Q: The target is a self-protective colicin-like immunity protein from Amycolatopsis, and the sequence shown may be only one domain of it: MAPGLAEQVELIRRLVAGDLGPEEFAGRWLAARRRALEAGERVPLPLERLLDEVFFAVEDYVPQPELRDPGELSGPQLVERVRAVAGRVEEYVRHVSPGGDRGGAEAPSA
The binder is an antibody Fv, with heavy chain HC and light chain LC, each numbered sequentially from its own first residue. It starts as: VH: EVQLVESGGGLVQPDGSLRLSCAVSGYTDFSIDQWNWIRQTPGKGLEWVASVKHNDRTHYNPSVKGRITISRDGSKNTFYLQMNSLRAEDTAVYYCAKNLRGQPGFVFGVWGQGTLVTVSS VL: DIQLTQSPSSLSASVGDRVTITCRASKSVKLFGNDYLNWYQQKPGRAPKLLIYAASNLQSGVPSRFSGSGSGTDFTLTISSLQPEDFATYYCQQGGFKPSTFGQGTKVEIK

The two are predicted to dock like this:
Amino acid sequence: MAPGLAEQVELIRRLVAGDLGPEEFAGRWLAARRRALEAGERVPLPLERLLDEVFFAVEDYVPQPELRDPGELSGPQLVERVRAVAGRVEEYVRHVSPGGDRGGAEAPSA
Amino acid sequence: EVQLVESGGGLVQPDGSLRLSCAVSGYTDFSIDQWNWIRQTPGKGLEWVASVKHNDRTHYNPSVKGRITISRDGSKNTFYLQMNSLRAEDTAVYYCAKNLRGQPGFVFGVWGQGTLVTVSS
Amino acid sequence: DIQLTQSPSSLSASVGDRVTITCRASKSVKLFGNDYLNWYQQKPGRAPKLLIYAASNLQSGVPSRFSGSGSGTDFTLTISSLQPEDFATYYCQQGGFKPSTFGQGTKVEIK
Repeated sequence: MAPGLAEQVELIRRLVAGDLGPEEFAGRWLAARRRALEAGERVPLPLERLLDEVFFAVEDYVPQPELRDPGELSGPQLVERVRAVAGRVEEYVRHVSPGGDRGGAEAPSA
Repeated sequence: EVQLVESGGGLVQPDGSLRLSCAVSGYTDFSIDQWNWIRQTPGKGLEWVASVKHNDRTHYNPSVKGRITISRDGSKNTFYLQMNSLRAEDTAVYYCAKNLRGQPGFVFGVWGQGTLVTVSS
Repeated sequence: DIQLTQSPSSLSASVGDRVTITCRASKSVKLFGNDYLNWYQQKPGRAPKLLIYAASNLQSGVPSRFSGSGSGTDFTLTISSLQPEDFATYYCQQGGFKPSTFGQGTKVEIK
């Protein structure tokens, strides 16, 4: 797993586990995502769509209650949104495990 | 190589209405990207006007809220700015812009060429 | 709203000079530990072009003579060796808080 992608997944795990606060998560996760995109890391489409859901949640997260528009997220709401995605991220990563790398018939991506 | 082309500018009377269009080509994820309108006047410089992003969430500069609506049509790869109750201060060159991929907030990575809107009697 | 004030409003410099433009925000533009301050170049009759995002990140295709620095409220765009094609107006913009706002611009003239 490429470094920036691995870091994005690890940060999701830490947030869900309670080892990382929502505001620190947002900053570090966005930085990891930016590094992955800038490095040209390829993300399989199923995982990319799951990470997009996390990105949308972070985009909607406004820590200050007085600045939050209807539909924007509090810190606890961000955690809940990311937890809802995390199970699917883990299931995808488990199916692509190192022991399961069978020299893929996977179609090449450019 | 995403390209954006504005159209629909022109002369309009005060209290009139005008709809601007931004046609997008070379795009990747039209429905999930953030699309923006920015305007520019010689005296006031650059001003963010409106944005539409994931789940059709919209945001507006308070200076135009209530008079201006942003929308998009993914079937046409086009997004729009509907302007109503136009005033002289709405005279500007209007640019459409795409947010820089992967960046949160407002980072205007690709711009159209601009279309002039003139509000005069 | 966060006001952005650029200095200077205009300057003239020779090819090869180091040029420094500052942008001061009325409130911090830091969001989630990162500074959401961007820089654009605009040539006459053209749309702005993104140069620097998040204070210091160089946009793809932008020459390495451009760099950004700063944090919180005070930011700097530097052109290490000014070229004739760098004649333009430069704008800072904050994108972390609604409404997004722009500086008034700095016009750079080549002599």
Where does it sit, and how far can these results be trusted?

A: Everything here, structures and outcomes alike, is computed and has not been checked by experiment. In the model, the binder covers a mixed patch of the target: greasy residues such as L30, F55 and F56, arginines R33 and R34, and acids including E59, D60, D69 and E72. HC I32 and H54 pack on target F56, while HC K53 and R57 form salt bridges with target D60. HC P104 rests on target L30. On the light chain, F32 packs on target E23, A26, Y61 and P63, Y53 packs on target R34 and hydrogen-bonds to E38, and K98 forms salt bridges with target D69 and E72.

Q: The first step is LC N57->Q, in CDR-L2. Does predicted binding get worse or better?

A: Most likely neither, so the starting design stays the current lead. N57 has no steady contact with the target, and neither does Q57. Both side chains are polar and uncharged, so little changes in kind. HC R57 does gain packing on target G71, with no visible benefit.

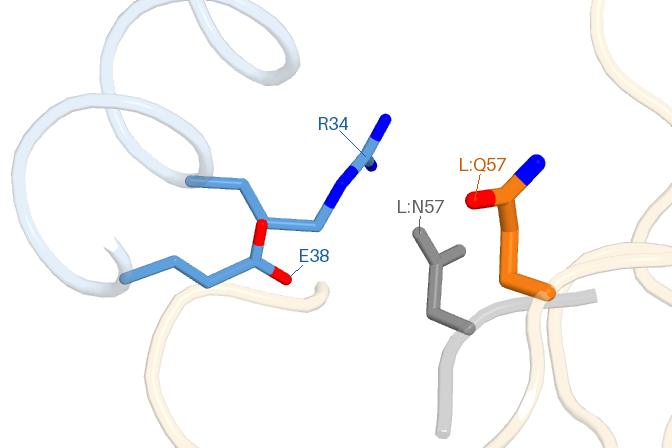
Close-up of LC N57->Q, with the old side chain in gray, the new one in orange and target residues R34 and E38 in blue. Each close-up shows one of several predicted models, with close polar atoms joined by dashes; the text goes by what most predictions agree on, which may be fewer bonds.

Q: Next comes a pair, HC G102->F/LC K98->H, one replacement in CDR-H3 and one in CDR-L3. Is this version predicted to be a better binder than the current lead?

A: No, it is predicted to be a much poorer one, and the lead is unchanged. HC G102 makes only slight contact with target R33, L37 and F55, whereas F102 packs on R33 and L37. At the other site, K98 gives up its salt bridges with target D69 and E72, and H98 finds no steady contact. LC Y53 also stops packing on target R34. Losing the salt bridges is a likely cause, but this step alone can't separate the two replacements.

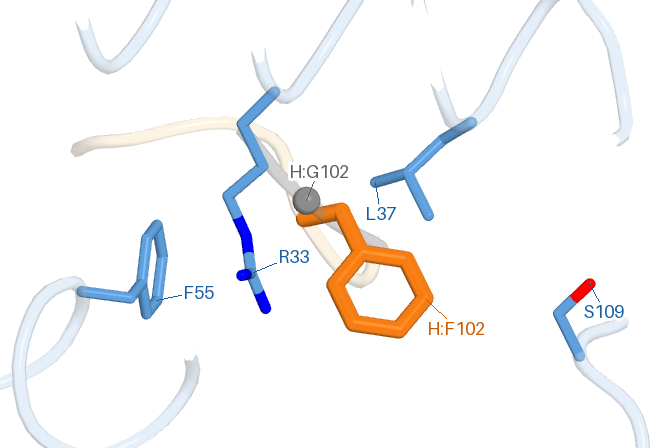
Close-up of HC G102->F, with target residues R33, L37, F55 and S109.

Q: Take LC K98->N alone, then. Does it retain, exceed or fall short of the predicted binding of the current lead?

A: It falls far short in the prediction, and the lead stays put. N98 has no steady contact where K98 bridges target D69 and E72, and LC Y53 again loses its packing on target R34. Asparagine carries no charge, so it can't answer two acids; that is probably the main problem. It also shows that losing K98 can be costly without any change at HC 102.

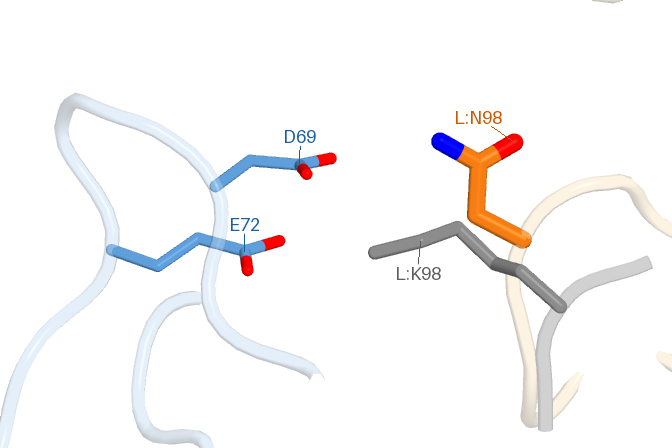
Close-up of LC K98->N, with target residues D69 and E72.

Q: Tell me plainly whether LC F32->V, in CDR-L1, helps or harms predicted binding.

A: It harms it, according to the model, so F32 remains in the lead. The phenylalanine packs on target E23, A26, Y61 and P63; the valine reaches only A26 and P63. HC R57 gains packing on target G71 and a hydrogen bond to its backbone, but LC Y53 loses its packing on R34. The likely reason for the setback is size: valine is greasy too, but offers much less surface.

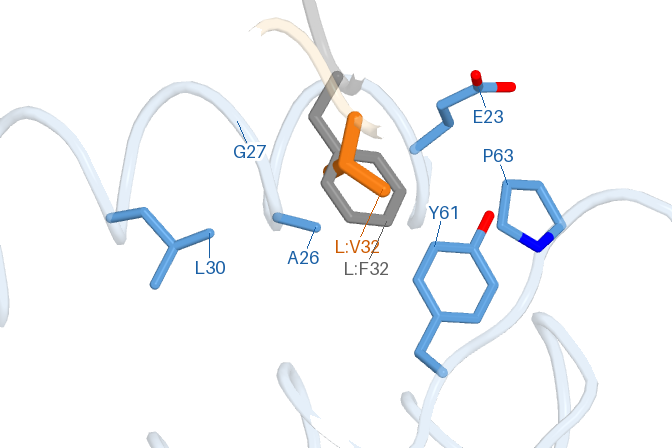
Close-up of LC F32->V, with target residues E23, A26, G27, L30, Y61 and P63.

Q: Is LC Y36->T, also in CDR-L1, likely to gain or lose affinity for the target?

A: Likely neither; predicted affinity roughly holds, and the lead is unchanged. Y36 only grazes target L30, and T36 has no steady contact, so there is little to lose. LC Y53 gives up its packing on target R34 here as well, which suggests that this one contact can go without much predicted cost.

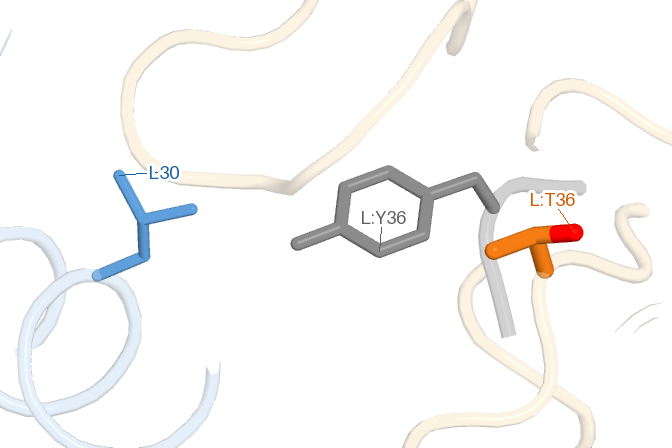
Close-up of LC Y36->T, with target residue L30.

Q: What about LC Y53->A/K98->R? Position 53 is in the framework and 98 in CDR-L3. Better or worse?

A: Worse, most likely, and the lead carries on without it. R98 keeps the salt bridges with target D69 and E72, as expected of another positive side chain. A53 loses both the packing on target R34 and the hydrogen bond to E38, and HC P104 no longer packs on L30. New contacts from HC D29 to target R49 and from HC R57 to G71 don't make up for it. The missing tyrosine is a reasonable suspect, but the two replacements are never tried apart.

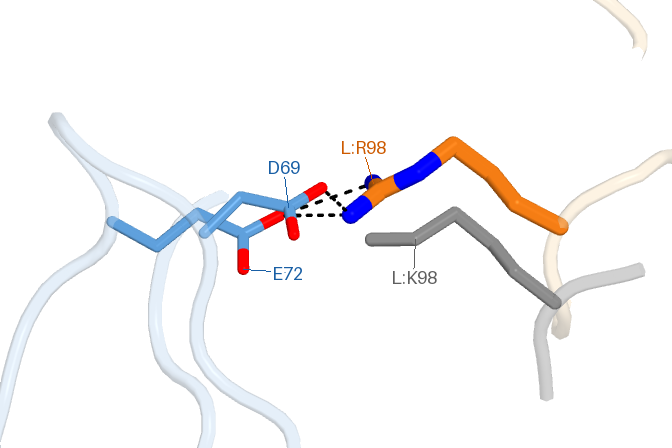
Close-up of LC K98->R, with target residues D69 and E72.

Q: Is the HC R101->E version, changed in CDR-H3, predicted to be a better binder than the current lead?

A: Yes, it is the better binder in the prediction, and E101 is carried forward. The contacts explain little: R101 makes only slight contact with target L37, and E101 has no steady contact at all. HC D29 gains a salt bridge with target R49 and HC R57 packs on G71, though similar gains accompany the weaker previous step. One tentative inference is charge, since a negative side chain should suit a surface containing target R33 and R34 better than a positive one.

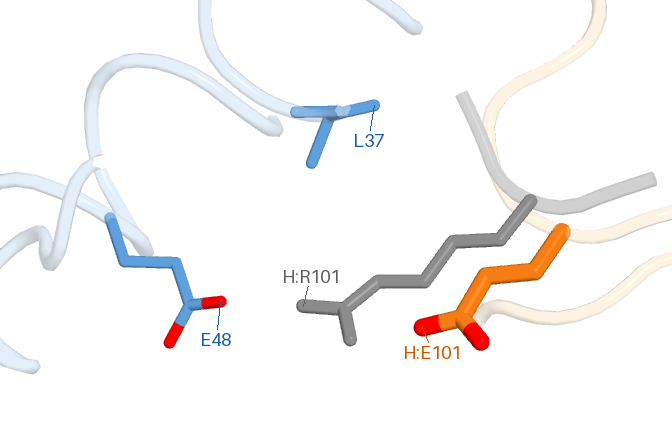
Close-up of HC R101->E, with target residues L37 and E48.

Q: Starting from that new lead, does HC R57->K/Q103->S retain, exceed or fall short of its predicted binding?

A: It exceeds it, by prediction, and both replacements join the lead. In CDR-H2, K57 keeps the packing and salt bridge with target D60 but loses R57's contacts with G71. In CDR-H3, Q103 gives up a hydrogen bond to target R34, and S103 merely skims R34, F55 and E59. HC E101 now packs on target L37. On balance the listed contacts don't account for the gain, and it can't be assigned to either replacement.

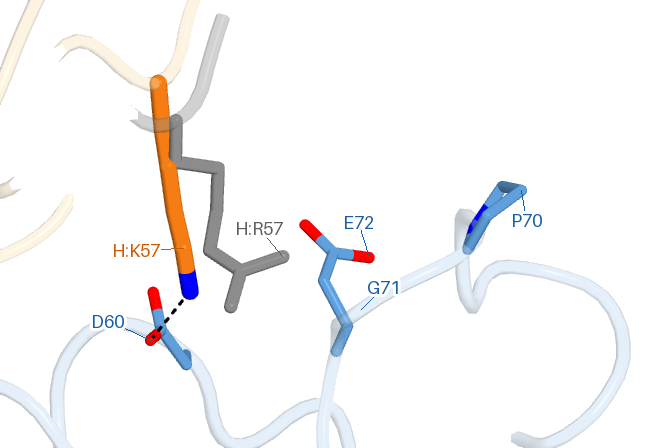
Close-up of HC R57->K, with target residues D60, P70, G71 and E72.

Q: Does HC P104->V, in CDR-H3, help or harm?

A: It helps, as far as the model can tell, and V104 enters the lead. P104 packs only on target L30, while V104 packs on L30, F55, V58 and E59. Valine probably does well because it is a compact, greasy side chain on a largely greasy patch.

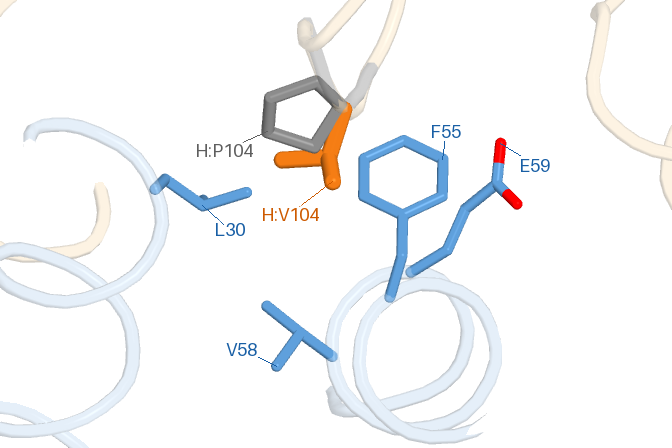
Close-up of HC P104->V, with target residues L30, F55, V58 and E59.

Q: Is HC I32->L, in CDR-H1, likely to gain or lose affinity?

A: Likely neither; the predicted affinity is about level, and I32 stays in the lead. Both side chains pack on target F56, and they are greasy and equal in size, so the swap is mild. HC H54 adds a hydrogen bond to target E59, without a clear gain.

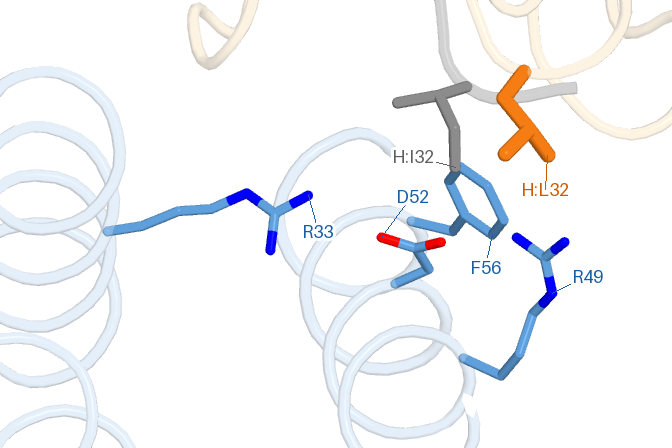
Close-up of HC I32->L, with target residues R33, R49, D52 and F56.

Q: What if HC K57 goes back to arginine, K57->R, in the current lead? Better or worse?

A: Most likely neither, and the lead keeps its lysine. Both side chains pack on target D60 and form a salt bridge with it; R57 also packs on G71, and HC H54 gains a hydrogen bond to E59. A positive charge facing D60 seems to be what counts. This also hints that the lysine contributed little to the earlier paired gain, though the background now differs.

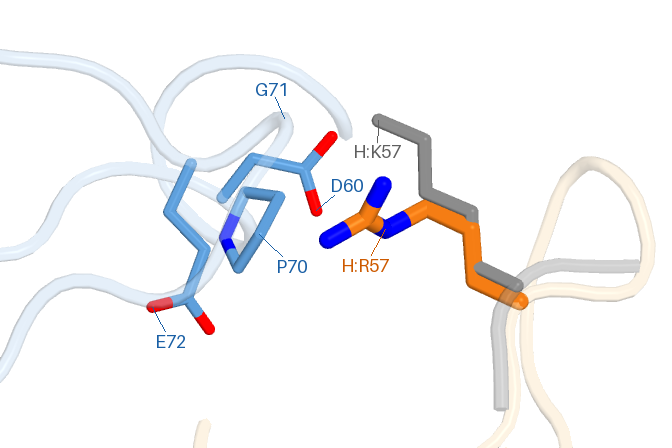
Close-up of HC K57->R, with target residues D60, P70, G71 and E72.

Q: Is the HC L100->Q version, in CDR-H3, a better binder than the current lead?

A: No, the two are predicted to be on par, so L100 stays. L100 packs on target R34; Q100 does too, and adds a hydrogen bond to it. That extra bond brings no clear predicted benefit.

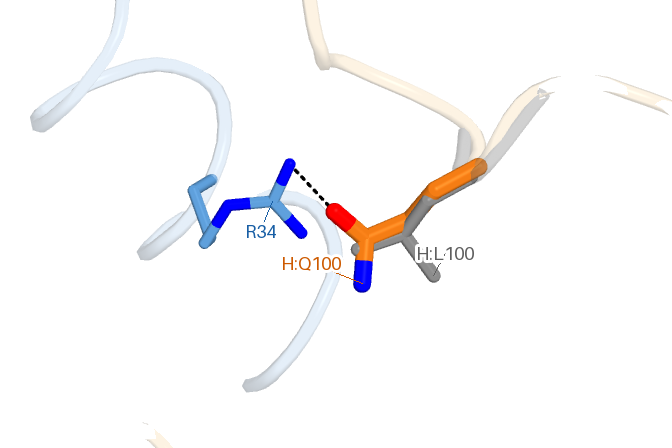
Close-up of HC L100->Q, with target residue R34.

Q: And HC L100->Y at the same position: does it retain, exceed or fall short of the lead's binding?

A: It retains it, by prediction, and the lead is unchanged. Y100 packs on target R34 just as L100 does. Greasy, polar and aromatic side chains all keep that contact, so this position looks tolerant.

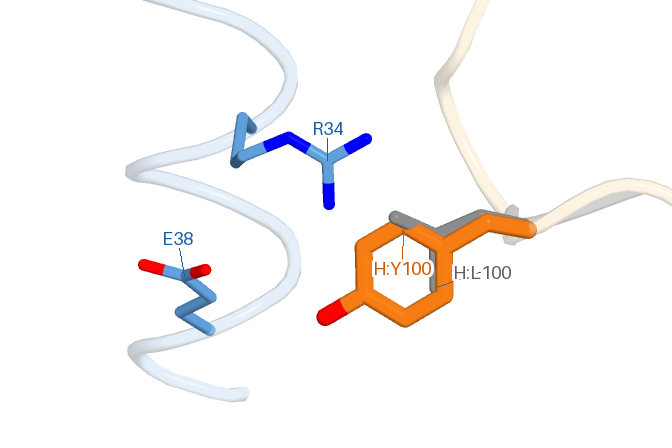
Close-up of HC L100->Y, with target residues R34 and E38.

Q: Back to CDR-L1: does LC F32->K help or harm?

A: It harms predicted binding, so F32 stays. K32 still packs on target A26, Y61 and P63, and its side chain hydrogen-bonds to the backbone of V58 and Y61, while its own backbone bonds to E23. F32's packing on E23 goes, as do HC K57's packing on D60 and HC V104's on V58. The new polar contacts apparently don't replace a broad aromatic ring, which agrees with the valine result.

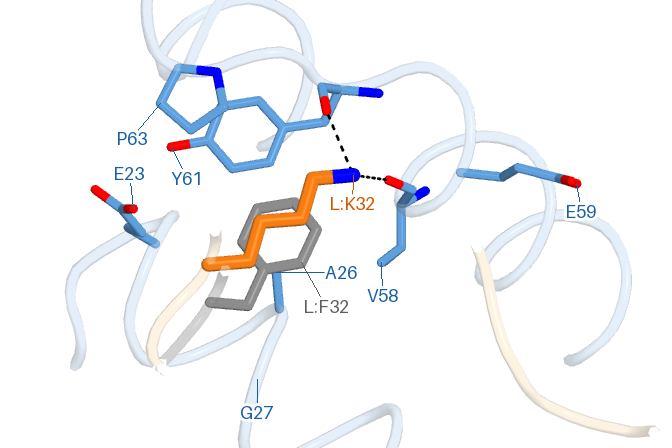
Close-up of LC F32->K, with target residues E23, A26, G27, V58, E59, Y61 and P63.

Q: Is HC S31->T, in CDR-H1, likely to gain or lose affinity?

A: Likely neither; affinity is predicted to hold, and S31 remains. Neither side chain has a steady contact with the target, and the two are chemically close.

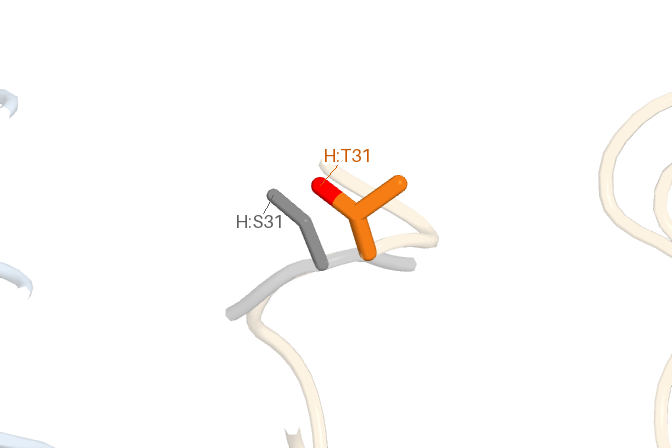
Close-up of HC S31->T, with no target residue close enough to be drawn.

Q: Now HC E101->S/LC L31->Y, in CDR-H3 and CDR-L1. Better or worse?

A: Worse, most likely, and the lead keeps E101 and L31. E101 packs on target L37 and makes a backbone hydrogen bond to R34; S101 has no steady contact. Y31 keeps L31's packing on target P63 and adds a side-chain hydrogen bond to the backbone of Y61, but its neighbor F32 loses its packing on E23. Losing E101 may be the reason, though the pair leaves that unproven.

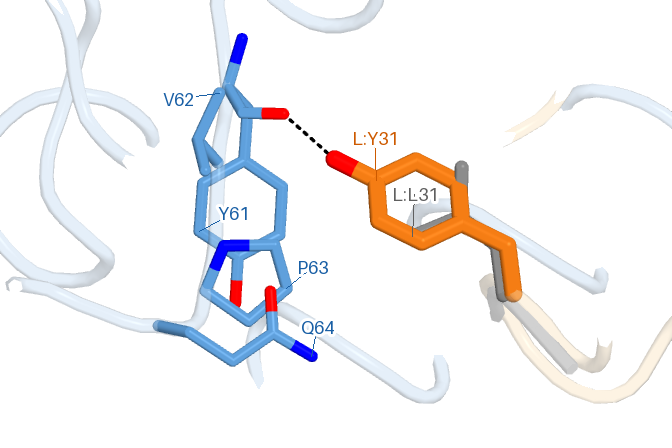
Close-up of LC L31->Y, with target residues Y61, V62, P63 and Q64.

Q: Is HC H54->M/S103->F, in CDR-H2 and CDR-H3, a better binder than the current lead?

A: No, it is predicted to be a far poorer one, and the lead stands. H54 packs on target F56 and E59 and hydrogen-bonds to D60; M54 keeps only the F56 packing. S103 trades its hydrogen bond to target R34 for packing by F103. HC E101's backbone bond to R34 and LC Y53's packing on R34 also disappear. Methionine's greasy side chain can't replace histidine's polar contact, but the blame can't be divided between the two sites.

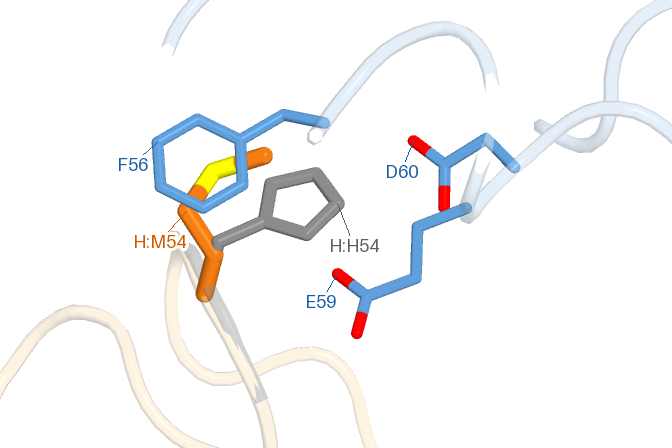
Close-up of HC H54->M, with target residues F56, E59 and D60.

Q: Which design finishes as the overall best?

A: The lead carrying HC R57->K/R101->E/Q103->S/P104->V, with the light chain unchanged. It is predicted to be far better than the start, with a confidently modelled interface. Its sequence is: VH: EVQLVESGGGLVQPDGSLRLSCAVSGYTDFSIDQWNWIRQTPGKGLEWVASVKHNDKTHYNPSVKGRITISRDGSKNTFYLQMNSLRAEDTAVYYCAKNLEGSVGFVFGVWGQGTLVTVSS VL: DIQLTQSPSSLSASVGDRVTITCRASKSVKLFGNDYLNWYQQKPGRAPKLLIYAASNLQSGVPSRFSGSGSGTDFTLTISSLQPEDFATYYCQQGGFKPSTFGQGTKVEIK

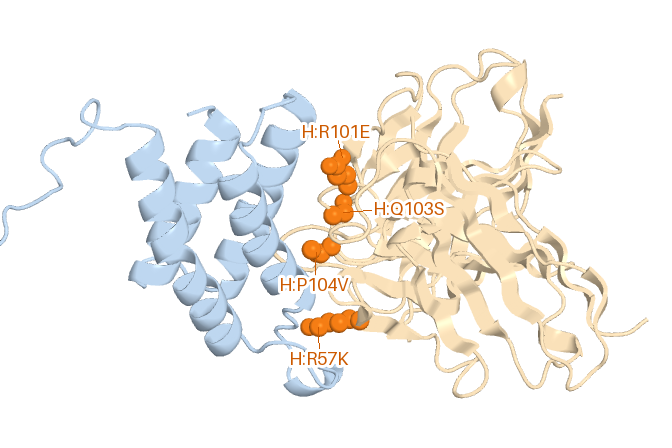
The whole final complex, with the target in pale blue, the binder in pale orange and the side chains that differ from the start as orange spheres.

Q: So what does this target want from a binder?

A: The predictions favor matching its acids with positive charge and its greasy patch with well-fitted greasy side chains. LC 98 needs a positive residue facing target D69 and E72: asparagine alone is very costly, and arginine keeps the bridges, though it is tested only alongside the loss of Y53. HC 57 can be lysine or arginine, since both hold D60, and HC K53, never varied, bridges D60 as well.

LC 32 favors a large aromatic; both valine and lysine do worse there. HC 104 favors valine over proline, and HC 32 accepts isoleucine or leucine against F56. At HC 101, glutamate is favored over arginine, for reasons the contacts only partly show. HC H54 and LC Y53 look worth keeping for their polar contacts, but each is replaced only in a pair, so that advice is tentative. The same doubt covers serine at HC 103, where the phenylalanine version fares badly.

HC 100 is tolerant, and HC 31, LC 36 and LC 57 have little predicted influence in the changes tried. What to avoid is removing the charge at LC 98, shrinking or charging LC 32, or counting a new contact as a gain in itself: several steps add contacts and still come out level or worse.